The target is an ATPase AAA-type core domain-containing protein from a Flavobacteriia bacterium. Its site is a mostly helical surface toward the C-terminal end of the chain shown, where a 63-residue minibinder rests two helices and their adjoining loops.

Target sequence: MSRNPWKGALLVCGEPGTGKSRWIREEAQATKSRIFRWNARVDRSLRDGREKLHQQVRSKEGLFVWIEGADDLTQEAQAFLRRILETASSNVTCALEVRELWKMSSPILSRCTIVSMKSDKSFRSEKNLQKANSLGLISSSTSNLVPKLEDLPALRKSACDPYKLIDNFLEINARNNSISKSTMRSIKMIGAGSSPWIQLASILARQETIIQDSP

Starting binder sequence: SLAMRRLLRELARWYAYVLGDDIPNGKVPYKKARQFLVGFFSRPVSDDNLALFVKYIREVLAQ

Predicted starting complex, target first:
Amino acid sequence: MSRNPWKGALLVCGEPGTGKSRWIREEAQATKSRIFRWNARVDRSLRDGREKLHQQVRSKEGLFVWIEGADDLTQEAQAFLRRILETASSNVTCALEVRELWKMSSPILSRCTIVSMKSDKSFRSEKNLQKANSLGLISSSTSNLVPKLEDLPALRKSACDPYKLIDNFLEINARNNSISKSTMRSIKMIGAGSSPWIQLASILARQETIIQDSP
Amino acid sequence: SLAMRRLLRELARWYAYVLGDDIPNGKVPYKKARQFLVGFFSRPVSDDNLALFVKYIREVLAQ
């Protein structure tokens, strides 16, 4: 069975107290999945967690593998986590709870569906938008989900998830076998701490200028 | 060059339009501006071009 790496992992990000843990518990309950929880903040190298995580992601039952504080993981531990995400069975959802998305490596970010928990936007509104999109209820006018540069201010004001927008951009460009080296560098800069809005704007600006003619 | 100045002006309009709400009191954060240009050009940018870019952002915001 071939696993779609894009669908096997959730990354739930937000400030403390924005409902990250509640969202994860509710999602596991909705899918009738058990929860295996690991606190990476006290095991940043995954020294104690590696064997248990490797075992849990092979579960034949519905299971949420919830890694709390994944943004505290060392880069070596994130490399191991990336392999865990690649090998997880179809019954397993890996849920990475993070505060600071920019601390996550680019390979992990590209494999996650990102759920942003912001204090000025309820997670129910975000989840409802994601659900409506998955059911096709958001019409063809939003079906591409890849904004043009001129649309970004409105998307920012509506608190759209910039990581979802980037994710959609990558998905469409991967279908066309056309993800540029410069686009991947922009994604890497997000992992190094750059704002996803800044890098999304730079990617789209390149498409809108004469430099965009350079494949 | 003239072509580079035109490009930096266009990019400054987009930066101010898209990210202007993140510029407190017109003080353009050089680090974020550099990140945008490095993302756009996919290579390091000179301090002269960065300074010119920031100048253009300030001009757009003053309008």

The site mixes nonpolar target residues, including L149, M189, W197 and I198, with polar and charged ones, including R156, S194 and R206. Every structure and binding effect described here is computed, not measured. Each candidate makes one swap in the template, the best binder so far. Residues cited with numbers up to 63 are the binder's, and higher numbers are the target's.

Q35, on the binder's second helix, lies against target M189 and S194 and hydrogen-bonds to S194 and, through its backbone, to Q199. What is the predicted binding consequence of Q35D?

Improvement. D35 keeps both hydrogen bonds and the M189 contact, although it no longer packs against S194 and binder V18 loses touch with P153. A short, charged acceptor may be a better partner for the serine. Q35D enters the template.

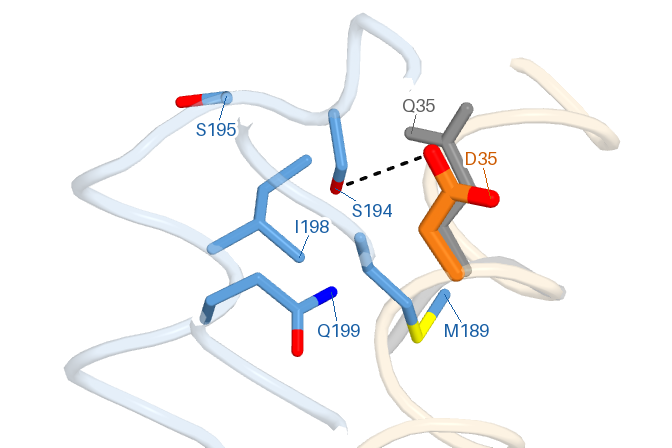
Q35D is shown with the old side chain in gray, the new one in orange, and target residues including M189, S194 and Q199 in blue. Only one of the repeated predictions is pictured each time, with dashes for its possible hydrogen bonds; some don't hold up in repeat predictions, and the text doesn't count them.

Next door, F36 nestles against target I198, A201 and S202. Is modelled binding tighter or looser after F36D?

Much looser. The candidate has no reliable placement on the target. Aspartate probably removes a broad nonpolar contact while putting a charge where water cannot easily reach it. F36 stays.

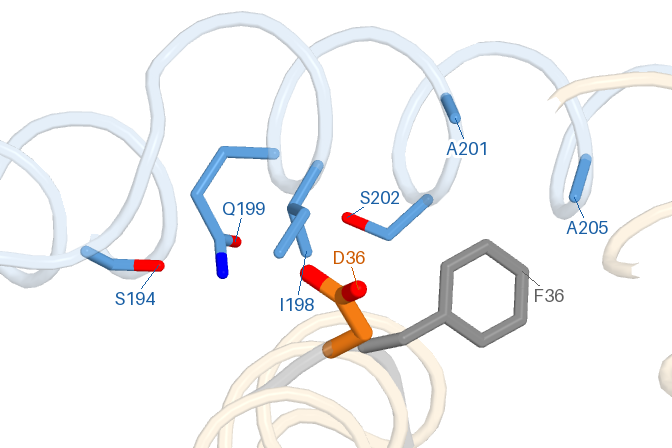
F36D is overlaid on the template's pose, near target I198, A201 and S202.

L19, on the first helix, touches target R156, W197 and I198. Going by predicted binding, is L19Y one to keep or toss?

Toss; binding is expected to worsen sharply. No dependable pose emerges, but one possibility is that this largely nonpolar patch offers tyrosine's hydroxyl neither room nor a partner.

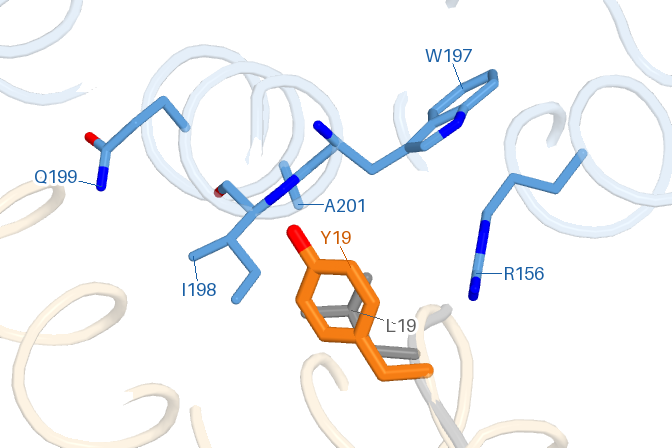
L19Y is overlaid on the template's pose, near target R156, W197 and I198.

K32, on the second helix, leans on target I198. What does K32V do to complex formation?

Complex formation is predicted to be disfavoured, and the bound arrangement is uncertain. Valine branches close to the backbone and suits helices less well than lysine, which may outweigh any benefit of a nonpolar group beside I198. The template is unchanged.

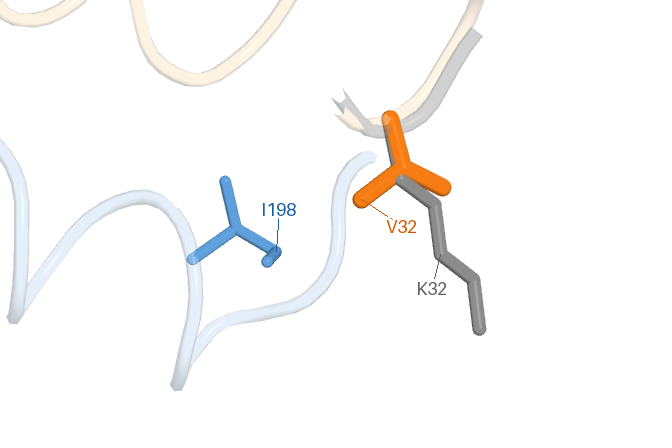
K32V is shown beside target I198.

F40, at the end of the second helix, covers target A205, R206 and T209, and its backbone hydrogen-bonds to R206. Which word describes the computed effect of F40H on binding?

Decline, and a large one. The new contacts cannot be assigned with confidence. Histidine's smaller, more polar ring is probably a poor substitute against alanine and the hydrocarbon stem of arginine. F40 is retained.

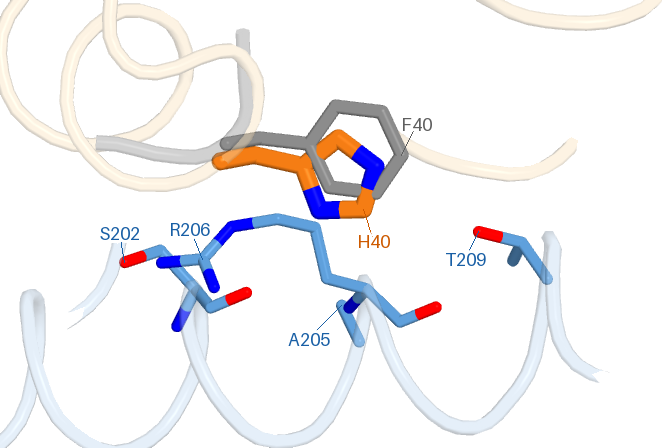
F40H is overlaid on the template's pose, near target A205, R206 and T209.

K32N replaces the second-helix lysine that rests on target I198. Should binding be tighter or looser?

Neither, really, according to the prediction. N32 still touches I198, suggesting that this contact needs neither lysine's length nor its charge. The template keeps K32.

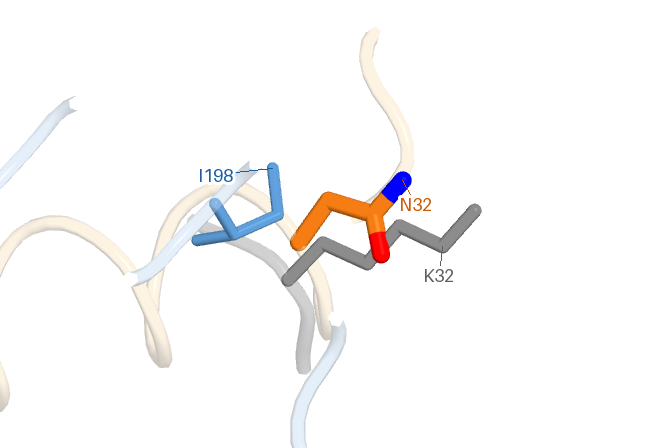
K32N is shown beside target I198.

W14, on the first helix, lies across target L149 and E150. For binding, keep or toss W14Y?

Toss; predicted binding is far worse, with no trustworthy pose. Tyrosine may give up some of tryptophan's packing without supplying another interaction in return.

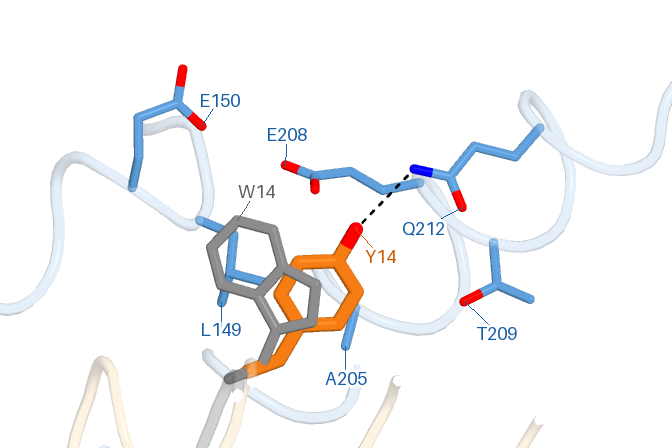
W14Y is shown with target residues including L149, E150 and E208.

L19F changes the first-helix leucine that meets target R156, W197 and I198. How does complex formation respond?

It is predicted to be strongly favoured. F19 keeps those neighbours and also reaches A201. Elsewhere, binder Y15 comes into contact with I198, while F36 leaves I198 and gains a backbone hydrogen bond to S202. The ring seems to fill the patch better than leucine does, which points to the hydroxyl as tyrosine's likely problem. L19F joins Q35D in the template.

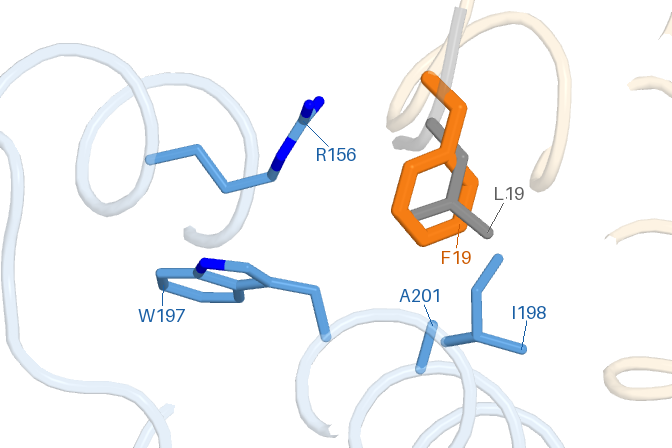
L19F is shown with target R156, W197, I198 and A201.

S42, in the loop after the second helix, now touches target S182 and hydrogen-bonds to R206. What is the expected binding consequence of S42G?

Decline, by a wide margin. The candidate settles into no convincing pose. Glycine removes the hydroxyl and makes the backbone more flexible, and either change could unsettle this edge of the interface. S42 stays.

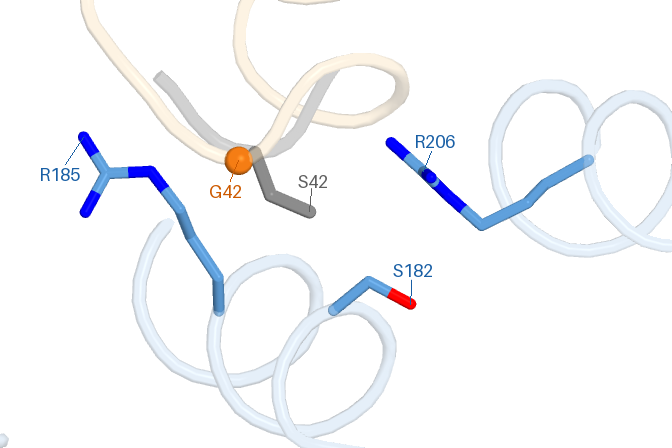
S42G is shown with target S182, R185 and R206.

E10, on the first helix, only grazes target T209. Tighter or looser binding after E10M?

Far looser, as modelled, and the binder's placement is unclear. Such a faint original contact does not explain the loss. The swap is dropped.

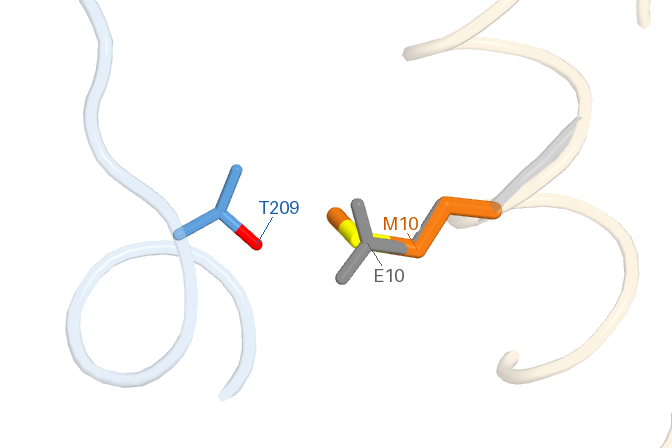
E10M is overlaid on the template's pose, near target T209.

E10L puts a branched nonpolar side chain in place of the same glutamate at the fringe of target T209. Keep or toss, binding-wise?

Toss; computed binding is again much worse, without a credible pose. Since both nonpolar replacements fare badly, glutamate's charge or polarity may matter in a way the contacts do not reveal.

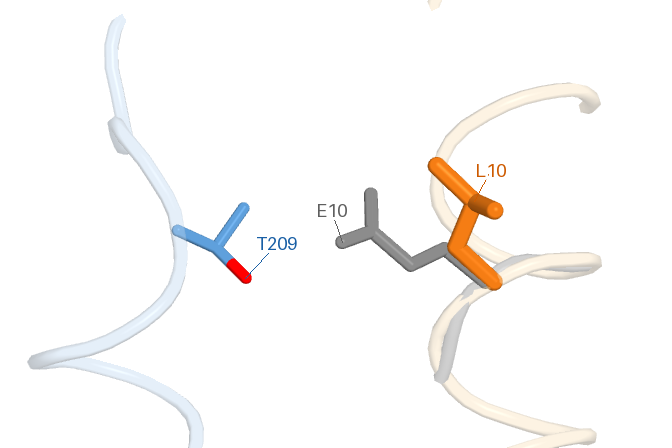
E10L is overlaid on the template's pose, near target T209.

F19 reaches from the first helix to target R156, W197, I198 and A201. What outcome does F19I have for complex formation?

Complex formation is predicted to be strongly disfavoured. I19 touches only I198, while binder F36 returns to I198 and loses its backbone hydrogen bond to S202. Isoleucine apparently cannot span the surface that the flat ring covers. F19 remains.

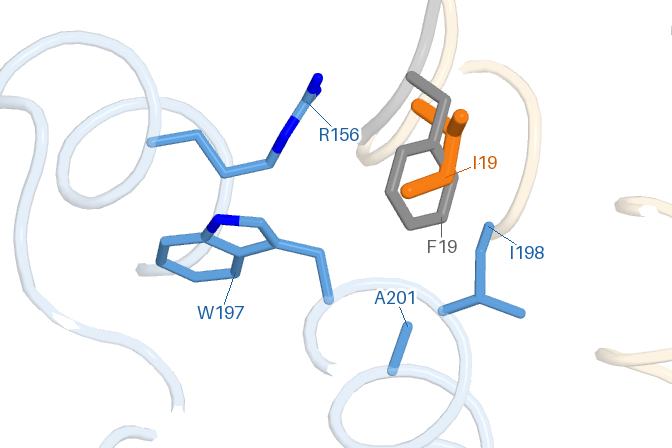
F19I is shown with target R156, W197, I198 and A201.

R43, in the loop beyond the second helix, just brushes target R185. What verdict sums up the predicted binding effect of R43Q?

Decline, and a steep one. The pose is uncertain, and the slight original contact offers no explanation. Arginine might help organize the binder's own loop, but that is conjecture. The template keeps it.

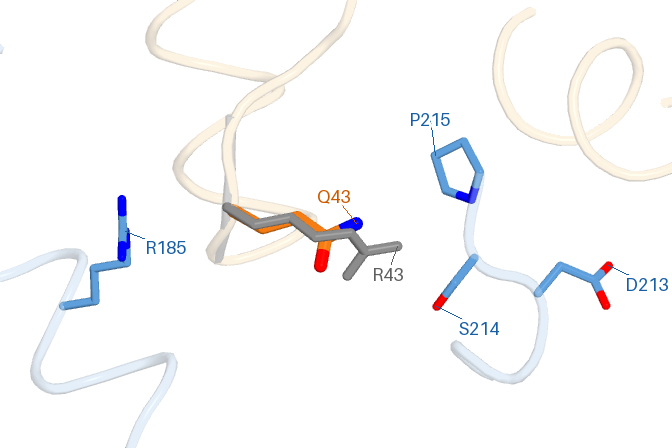
R43Q is overlaid on the template's pose, near target R185, D213, S214 and P215.

W14K replaces the first-helix tryptophan lying against target L149 and E150. Does binding become tighter or looser?

Tighter, in the prediction. K14 keeps the L149 contact, gives up E150 and forms a salt bridge with target E208, while binder F36 loses its backbone hydrogen bond to S202. Lysine's hydrocarbon stem probably preserves some packing as its charged tip supplies an interaction that tyrosine cannot. W14K is carried forward.

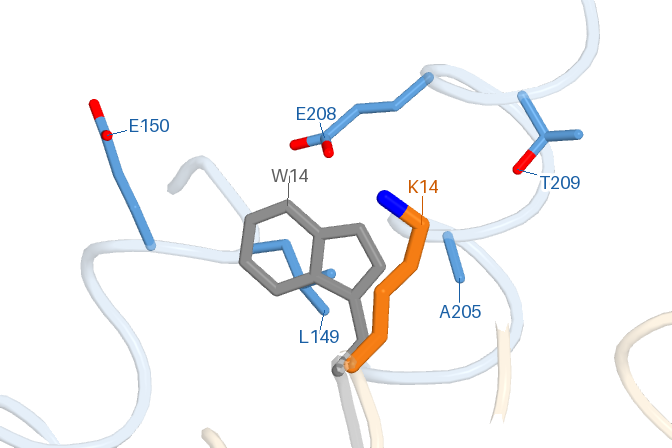
W14K is shown with target residues including L149, E150 and E208.

K32D reverses the charge of the second-helix residue touching target I198. As far as binding goes, keep or toss?

Either; predicted binding is about the same. D32 maintains the I198 contact. Lysine, asparagine and aspartate all serve here, so valine's drawback is more plausibly its branching or nonpolar character than its lack of charge. The template retains K32.

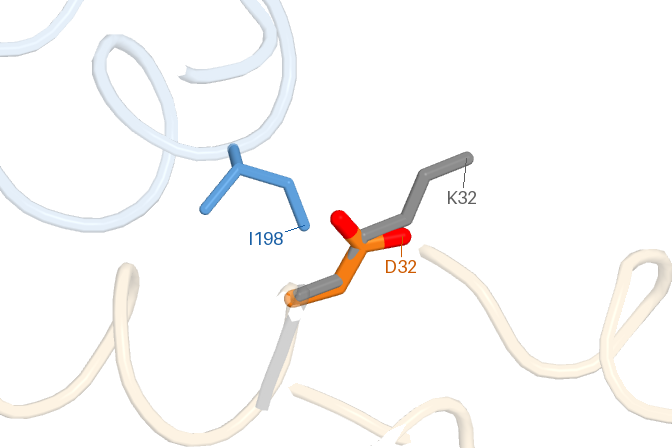
K32D is shown beside target I198.

The best design overall carries W14K, L19F and Q35D. Its interface is modelled with confidence, and it is predicted to bind far better than the starting binder.

Final binder sequence: SLAMRRLLRELARKYAYVFGDDIPNGKVPYKKARDFLVGFFSRPVSDDNLALFVKYIREVLAQ

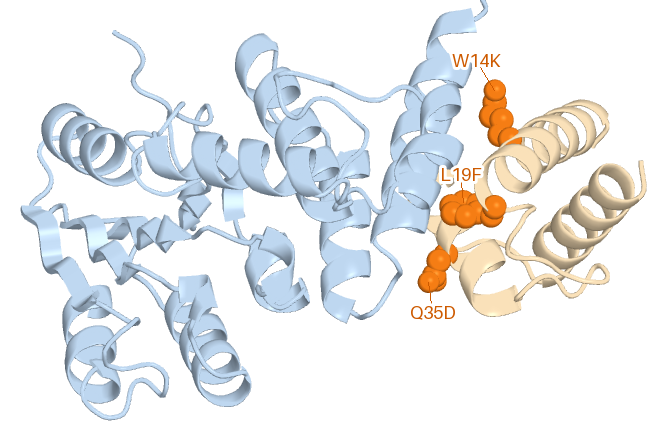
The whole final complex is shown with the target in pale blue, the binder in pale orange, and the side chains that differ from the start as orange spheres.

Against this target, the predictions favour an aromatic, nonpolar centre: phenylalanine at binder position 19 against target R156, W197, I198 and A201, at 36 against A201 and S202, and at 40 against A205, R206 and T209. Around it they favour well-placed polar groups, with aspartate at 35 for target S194 and lysine at 14 to lie along L149 and pair with E208. Binder Y15, Y17, V18 and V38 add packing in the final model, and D21 and D22 form salt bridges with target K157 and R156, though no swap tests these positions.

The predictions also favour keeping S42, E10 and R43, even though the last two hardly meet the target. Position 32 accepts polar side chains of either charge or none. The swaps to avoid are tyrosine or isoleucine at 19, aspartate at 36, histidine at 40, tyrosine at 14, valine at 32, glycine at 42, glutamine at 43, and methionine or leucine at 10.